The target is a flavin reductase-like domain-containing protein from Candidatus Woesearchaeota. Its site combines strands and loops with a small helical contribution, and presents both hydrophobic and charged side chains.

Target sequence: MSVVLTCRGNLKVFGVDKEKDLAVVVDFHSFASRNPLQYAVFLKKFSSAVDIIRNSNCFAINFAYIKGLPEEFDEFEKTECEKLDCPRLKGSDSWLECEVKHELDLGDYVLFVGSVLFES

The starting design, an 83-residue helical minibinder: MKITKEEAKKMLKNKKAYKELLKKIKSTEDLKEIQDLLGEILEDEPEILEILIKKHDKYDNSDLSPEEFLNEAFEIVSEYLKK

Co-folded model of the target and the binder:
Amino acid sequence: MSVVLTCRGNLKVFGVDKEKDLAVVVDFHSFASRNPLQYAVFLKKFSSAVDIIRNSNCFAINFAYIKGLPEEFDEFEKTECEKLDCPRLKGSDSWLECEVKHELDLGDYVLFVGSVLFES
Amino acid sequence: MKITKEEAKKMLKNKKAYKELLKKIKSTEDLKEIQDLLGEILEDEPEILEILIKKHDKYDNSDLSPEEFLNEAFEIVSEYLKK
Repeated sequence: MSVVLTCRGNLKVFGVDKEKDLAVVVDFHSFASRNPLQYAVFLKKFSSAVDIIRNSNCFAINFAYIKGLPEEFDEFEKTECEKLDCPRLKGSDSWLECEVKHELDLGDYVLFVGSVLFES
Repeated sequence: MKITKEEAKKMLKNKKAYKELLKKIKSTEDLKEIQDLLGEILEDEPEILEILIKKHDKYDNSDLSPEEFLNEAFEIVSEYLKK
């Protein structure tokens, strides 16, 4: 089952800095700890989300039914997280707000493990 | 990977050369270095830079691999350099 990761932060593309809200469908994810509560996500290493999260140190996990991946996620309906400066999906009432604790380069994926600072 | 702006310009004018350059991209650092060089090459061409940035925005959730995306970017810059 896939979830939607949302993040906000600086992204440098072709040497140009810009601020971006991004939504990414994540296939590989799991709770990593129940006490303290932590969540793990595996992102493709070339995804812009990796760069954004490295700069913001936070992300949100939205538990929502996914009917397919639109080409431009920055045009989806979004709203704000409760605790973190990070977007979340407007239509989801189940989400986690995470602050990065661990990062590991694995090859074609990067693992982020975040402390859950807010659970809906 | 460390290549100069002028080396990159030469490589981008030759399809075989820039396809070999794509094969050297193994890390996100390699990708960023190539993107930075393209930005330097296009520093006086903001319209072309905007086209590339818009294509990058569509890439993040597309079926395109980083190699496929950069090949499209290289084709655009190659045409510019032939002028």

All structures and effects on binding here come from computation, so they are plausible estimates rather than measurements.

On the target, V13, F14, V16 and F46 offer hydrophobic surface, while K18, K20, S48 and the acidic stretch from E71 to E75 offer polar partners. The binder approaches mainly with helices 3 and 4, supported by helix 5. Each round mutates the template, meaning the best design so far, and is judged against it.

Round 1 makes D60R, and predicted affinity falls. In the template, the binder's D60 on helix 4 forms a salt bridge with the target's K20 and a hydrogen bond with its S48. With arginine there, the binder cannot be placed reliably on the target. A long, positive side chain now replaces the partner of a lysine, so repulsion and crowding are both plausible causes.

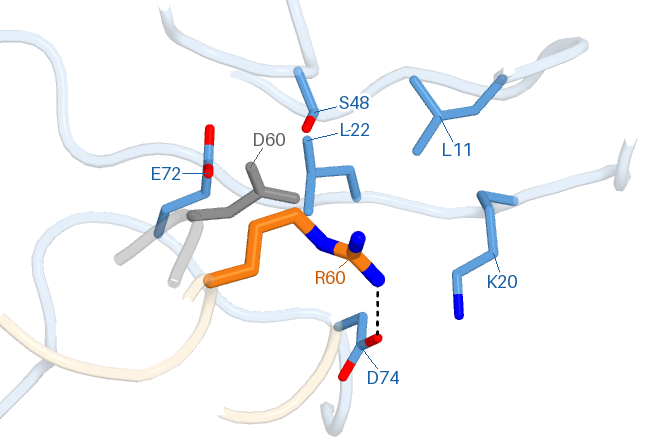
D60R, with the old side chain in gray, the new one in orange and target residues, including K20, S48 and E72, in blue. These views use one predicted model apiece and draw its polar contacts as dashes; the text goes by what most predictions agree on, which may be fewer bonds.

Round 2 makes E45K, and the modelled interface improves. This binder loop position has no stable contact with the target as either glutamate or lysine. Nearby on helix 4, however, the binder's L49 gains contact with the target's F14 and V16. The charge reversal may act indirectly, by changing how that helix settles. E45K enters the template.

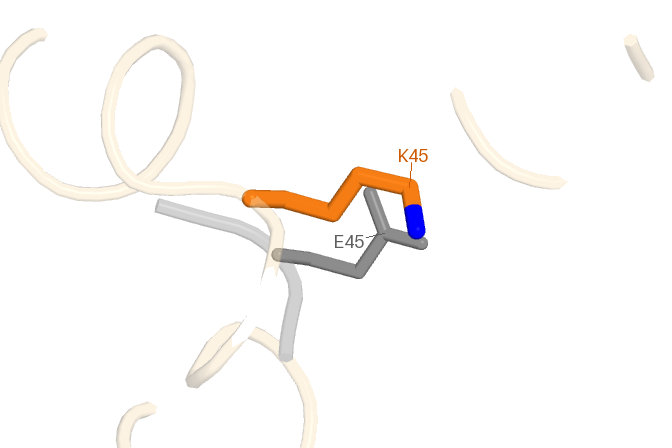
E45K, with no target residue near enough to be drawn.

Round 3 makes D30E+K55L, and computed binding goes up. Neither position, on helices 3 and 4 respectively, engages the target steadily before or after. Elsewhere, the binder's Q35 gains a hydrogen bond to the backbone of target F14, and its D60 lies against target K20, though also near the like-charged E72. Binder K32 and N61 lose hydrogen bonds to the backbone of target K12 and A23, and binder L49 slips off F14. This mixed exchange does not clearly explain the gain, and neither mutation can take the credit alone. Both are carried forward.

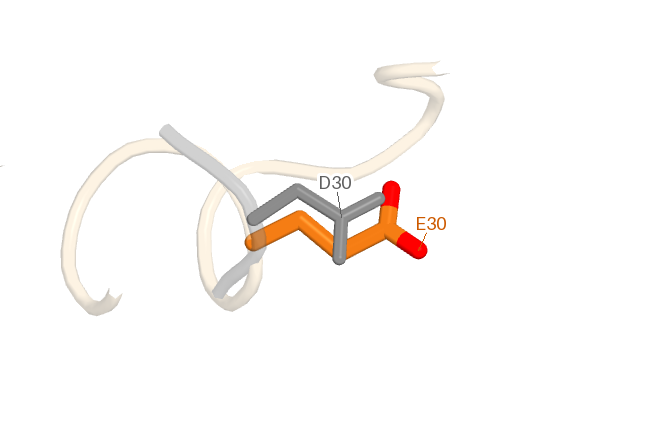
D30E, with no target residue within drawing range.

Round 4 makes H56K, and the modelled interface deteriorates sharply. The binder's H56, on helix 4, rests against target V13. Lysine keeps that contact, reaches target F46 and hydrogen-bonds to target S48. However, binder D57 loses its salt bridge to target K18, and binder D60 fits less closely against target K20. A flexible cation may be a poor substitute for a compact ring here, whatever extra contacts it makes.

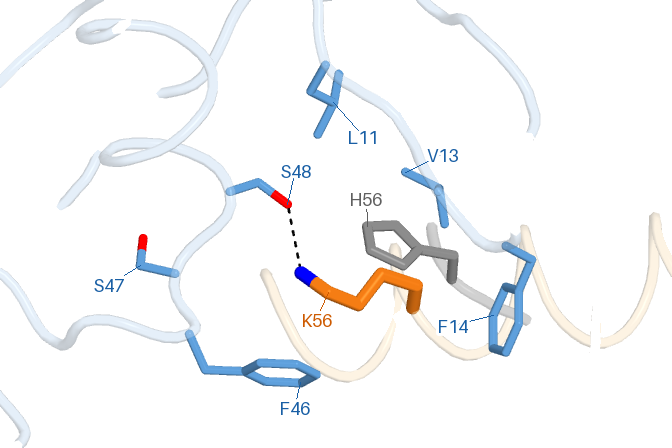
H56K among target residues V13, F14, F46 and S48.

Round 5 makes H56L, which is predicted to diminish binding greatly. Leucine also touches target V13, and binder L49 returns to target F14. But binder Q35 loses its backbone partner at F14, I53 leaves target V16, and D60 again loosens against target K20. Since a charged and a hydrophobic replacement both fare badly, the site probably favors histidine's particular flat, polar shape.

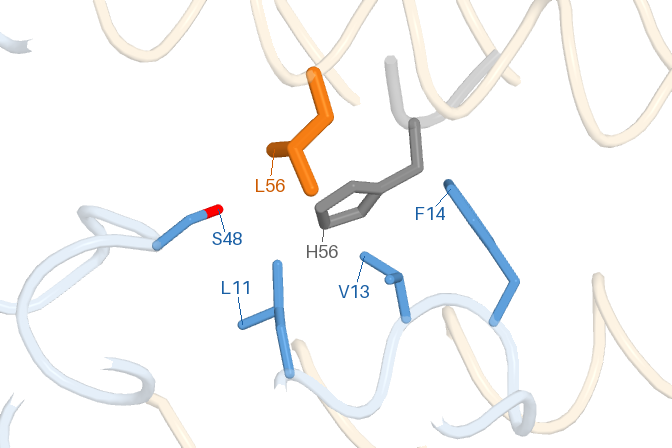
H56L beside target residues L11, V13, F14 and S48.

Round 6 makes Q35Y, and predicted affinity is essentially unchanged. The binder's Q35, on helix 3, lies against target F14 and hydrogen-bonds to its backbone. Tyrosine gives up that bond but covers both V13 and F14, while binder L49, I53 and H56 also gain contact with F14. Binder N61 loses a bond to the backbone of target D74. Added hydrophobic contact seems to offset the lost polar bonds, and the template keeps glutamine.

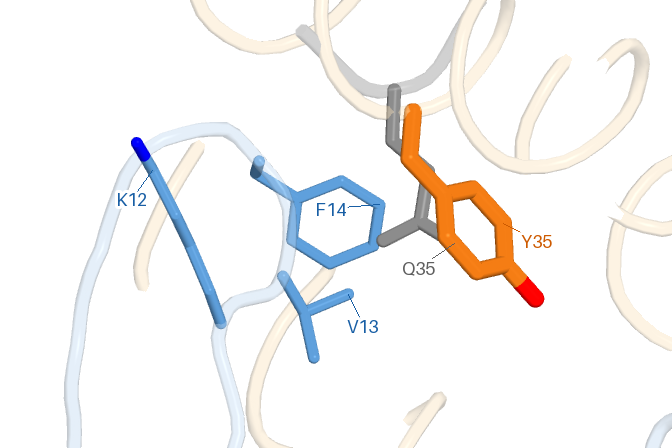
Q35Y next to target residues K12, V13 and F14.

Round 7 makes D60N, and computed binding goes down. Asparagine preserves the hydrogen bond to target S48, touches target L22 and makes a backbone-to-backbone bond with target F73. It also removes the like-charge pairing with target E72, but gives up the salt bridge and close fit with target K20. Binder Q35 loses its hydrogen bond to target F14 as well. Because asparagine is nearly the size of aspartate, the result suggests that the negative charge is worth having despite its acidic neighbor.

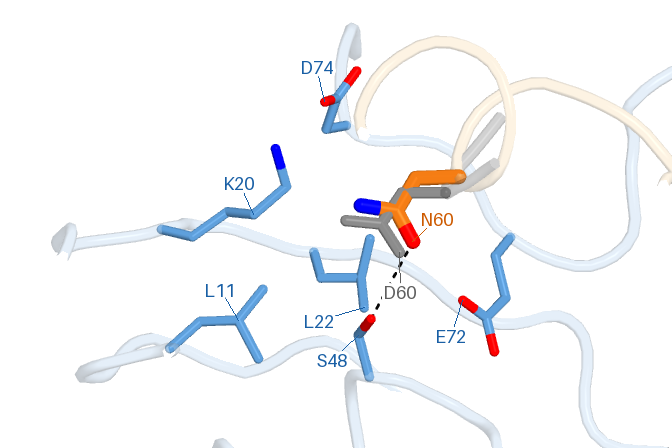
D60N with target residues K20, L22, S48 and E72.

Round 8 makes P66Y, which is predicted to be harmful. The binder's P66, on helix 5, touches target F46, and so does the tyrosine, with no additional partner. Binder T28 trades its packing against target K45 for a bond to that residue's backbone, and binder D60 eases away from target K20. Proline's small, rigid ring may seat the helix better than a bulky aromatic does.

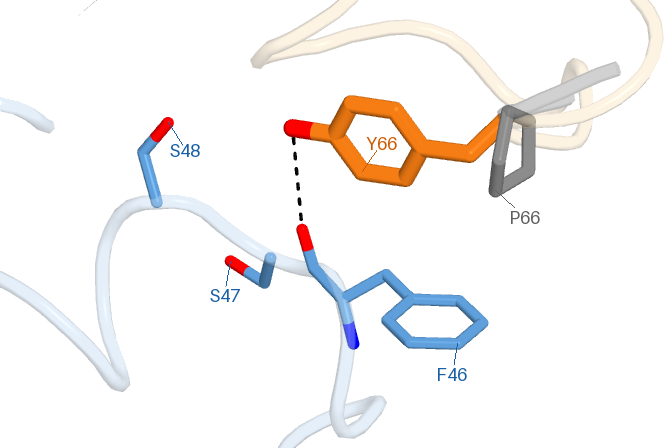
P66Y beside target residues F46, S47 and S48.

Round 9 makes A8L, and predicted affinity falls. The position is on binder helix 1 and makes no lasting target contact in either form. The only loss at the interface is between binder A73 and target F14. The larger side chain might disturb the binder's own packing, but the contacts say little about the cause.

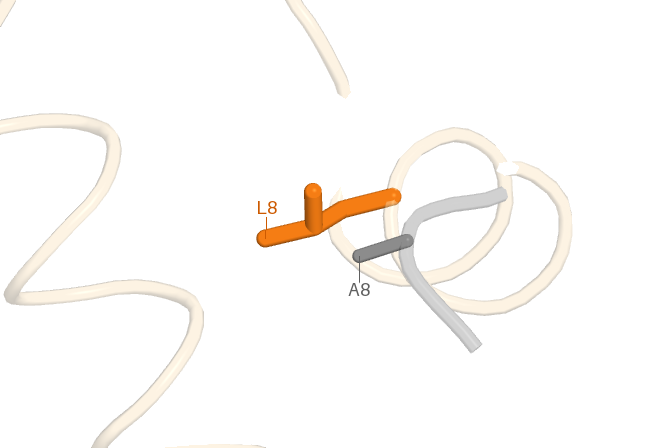
A8L, with no target residue close enough to appear.

Round 10 makes A73S, which is predicted to boost binding. Alanine on binder helix 5 sits against target F14, whereas serine only grazes it. Binder L49 regains contact with F14, binder S62 forms a hydrogen bond to the backbone of target E72, and binder D63 is no longer close to the like-charged target E71. The benefit seems to come from this resettling of the interface rather than from a bond made by the new hydroxyl. A73S joins the template.

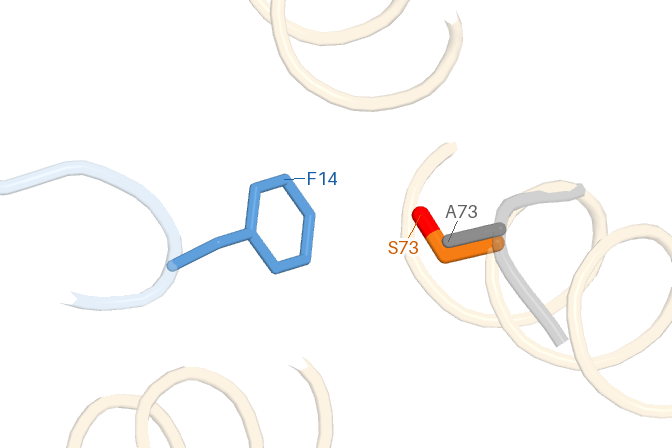
A73S next to target residue F14.

Round 11 makes Q35F, and the modelled interface deteriorates. Phenylalanine keeps contact with target F14 but cannot hydrogen-bond to its backbone. New bonds elsewhere, from binder T28, H56 and S62 to target R54, S48 and the E71 backbone, do not compensate. Tyrosine lost the same bond at no net cost, but it also reached target V13, which phenylalanine does not. That may account for the difference, although the two were tried on different templates.

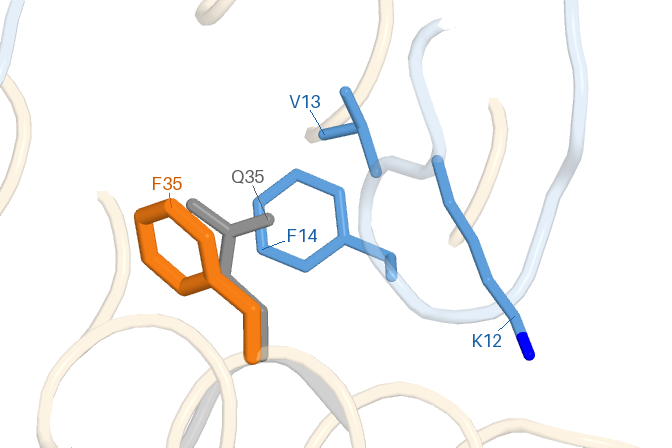
Q35F with target residues K12, V13 and F14.

Round 12 makes K26M+S62T, and computed binding drops steeply. Both positions are in binder loops. Methionine retains the bond that position 26 makes through its backbone to target K45. Threonine loses the bond from S62 to the backbone of target E72 and finds no steady replacement. Binder D63 again approaches target E71, and binder Y59 loses its bond to the backbone of target F46. The contacts point toward S62T, perhaps because a branched side chain fits the loop poorly, but the pair cannot be separated.

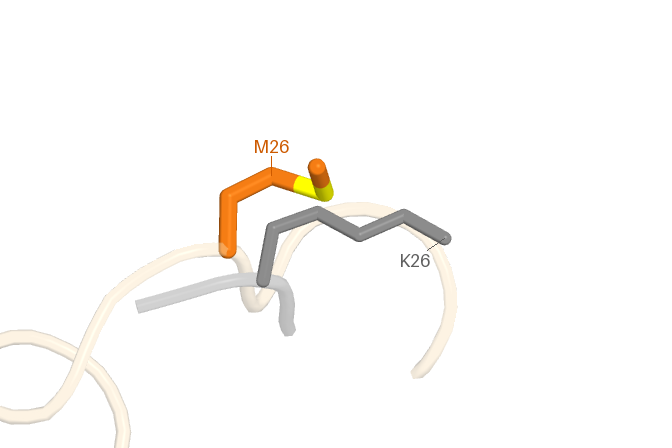
K26M, with no target residue near enough to be shown.

Round 13 makes D57Y, and predicted affinity falls a long way. The binder's D57, on helix 4, forms salt bridges with target K18 and K20, despite lying near target D74. Tyrosine exchanges them for packing against target L11 and K20, and the binder shifts on the target. Binder I53 moves from target V16 to F14, and Q35 loses its bond to the F14 backbone. The carboxylate between the lysines probably helps hold the helix in register.

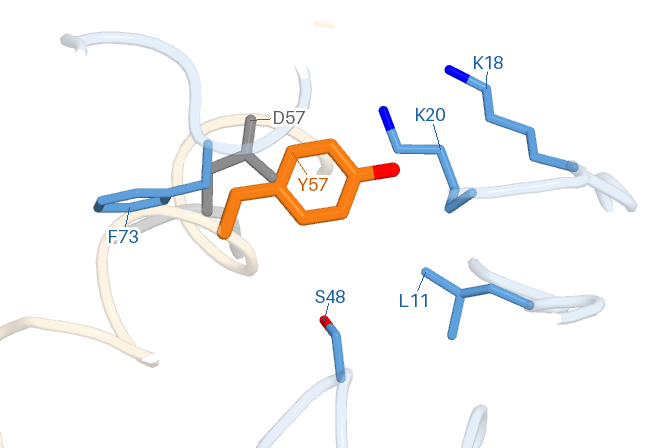
D57Y, with the old binder laid onto the new pose, near target residues L11, K18 and K20.

Round 14 makes L49E, which is predicted to be very harmful. Leucine on binder helix 4 spans target F14 and V16. Glutamate keeps only V16, and binder Q35 loses its hydrogen bond to F14. Putting a carboxylate against hydrophobic surface likely costs it favorable contact with water and supplies no charged partner in return.

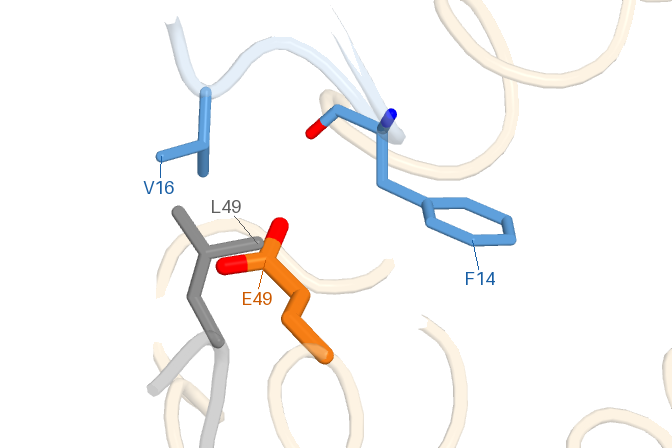
L49E facing target residues F14 and V16.

Round 15 makes K26R, which is predicted to be harmless but no help. Arginine keeps the bond from the binder's loop backbone to target K45, as methionine did. Binder K32 moves away from the like-charged target R54, to no evident benefit. A contact made through the backbone can plausibly accommodate different side chains, and the template retains lysine.

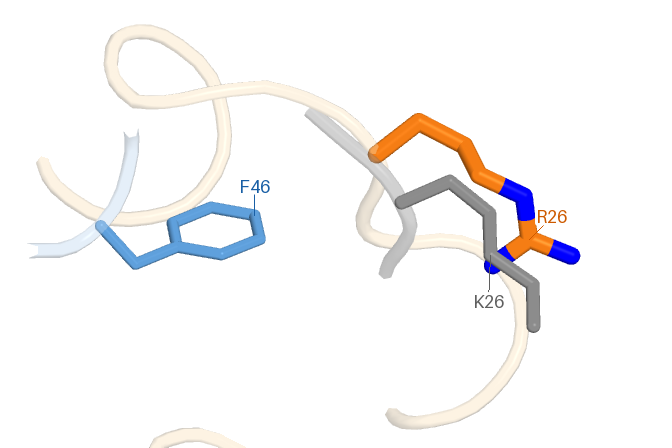
K26R near target residue F46.

Round 16 makes D60S+F69A, and the modelled interface deteriorates severely. In the template, binder D60 engages target K20 and S48 and pairs its backbone with that of target F73, while binder F69 on helix 5 lies against target F14. With both side chains cut short, no dependable binding arrangement emerges. The pair removes a charged anchor and hydrophobic support together, so the share due to each is unknown.

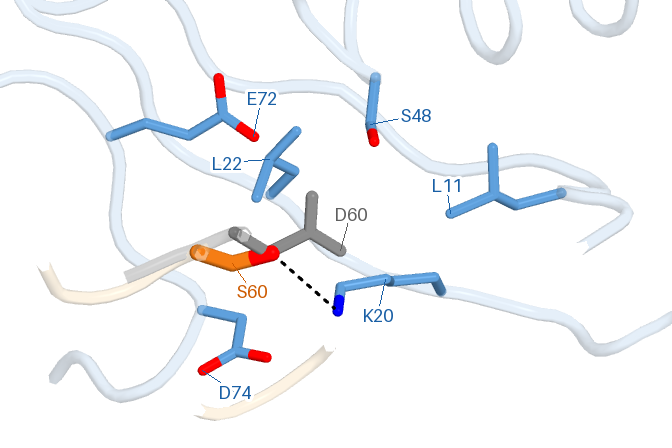
D60S among target residues K20, L22, S48 and E72.

Round 17 makes S27R+D60Q, and computed binding goes down heavily. Binder loop position 27 only brushes target F46 as either residue. Glutamine at 60 keeps contact with target K20, S48 and F73 and adds a hydrogen bond to target E72, but the salt bridge is gone. Binder T28 also loses its packing against target K45 and F46. Either mutation could contribute, though the result fits the pattern that every design lacking D60 fares worse.

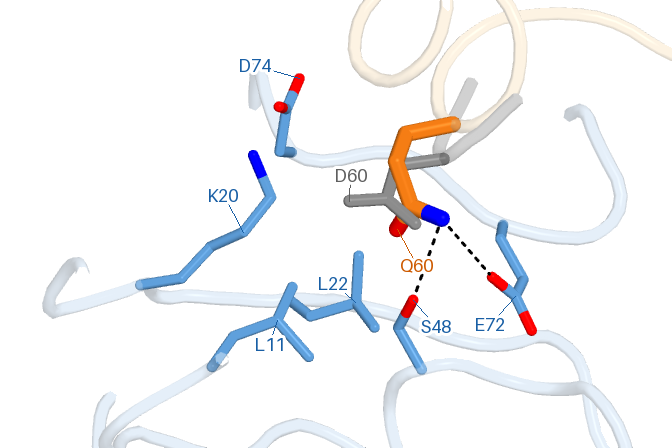
D60Q with target residues K20, S48, E72 and D74.

Round 18 makes L31R+S73A, which is predicted to diminish binding. Arginine on binder helix 3 still meets target F46, as leucine did, and the restored alanine only skims target F14. Binder T28 swaps packing against target K45 for a bond to its backbone, and Q35 loses its bond to target F14. Undoing the earlier A73S gain could be enough to explain the result, so the effect of a charge beside F46 remains uncertain.

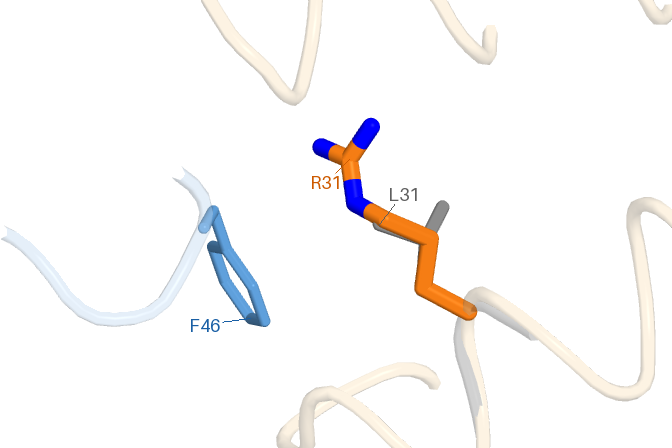
L31R against target residue F46.

Round 19 makes L49F+N61S, and predicted affinity falls sharply. Both positions are on binder helix 4. Phenylalanine still covers target F14 and V16, but binder I53 moves from V16 to V13, possibly displaced by the larger ring. N61 hydrogen-bonds to both the side chain and the backbone of target D74, whereas serine only skirts target P70 and E72 through D74. Crowding and lost hydrogen bonds are both reasonable explanations, and neither is isolated.

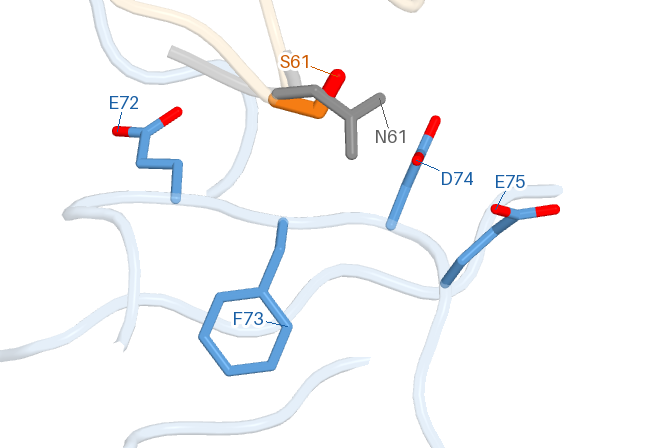
N61S beside target residues E72, F73, D74 and E75.

The best design is the template from round 10, carrying D30E+E45K+K55L+A73S. Its modelled interface is confident, and its predicted binding is far better than that of the starting design.

Its sequence: MKITKEEAKKMLKNKKAYKELLKKIKSTEELKEIQDLLGEILEDKPEILEILIKLHDKYDNSDLSPEEFLNESFEIVSEYLKK

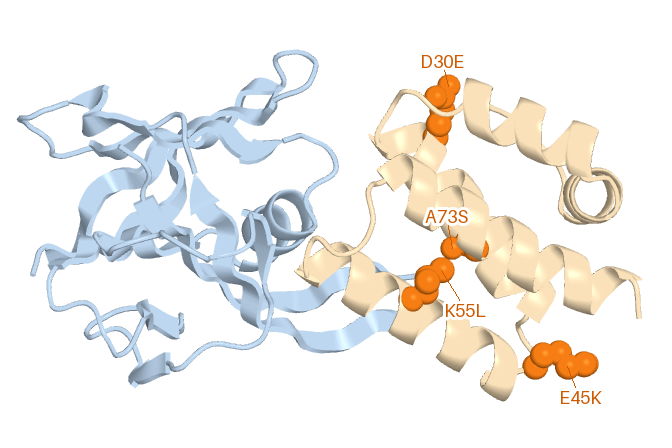
The final complex, with the target in pale blue, the binder in pale orange and side chains that differ from the start as orange spheres.

The predictions favor a binder that surrounds the target's F14 and V16 with hydrophobic side chains and meets its K18 and K20 with carboxylates. On the binder, L38, L49, L52, I53 and F69 supply the hydrophobic cover, although only L49 among them was mutated alone. D57 and D60 supply the charge, and both are preferred even with acidic target residues nearby. Histidine is favored at 56, against target V13. Position 35 suits glutamine, which bonds to the target's F14 backbone, with tyrosine a workable alternative.

Around that core, the modelled interface uses binder T28, L31 and the compact P66 near target F46, and binder K32 opposite target D51. Binder Y59, N61 and S62 bond to the target backbone at F46, D74 and E72. These are sensible to retain, though most were not tested singly.

The predictions argue against neutralizing or reversing the binder's charges at 57 and 60, putting an acid at 49, replacing H56 with lysine or leucine, and adding bulk at 8 or 66. The computed gains all come from positions with little or no direct target contact, which suggests keeping the central side chains and tuning the residues around them.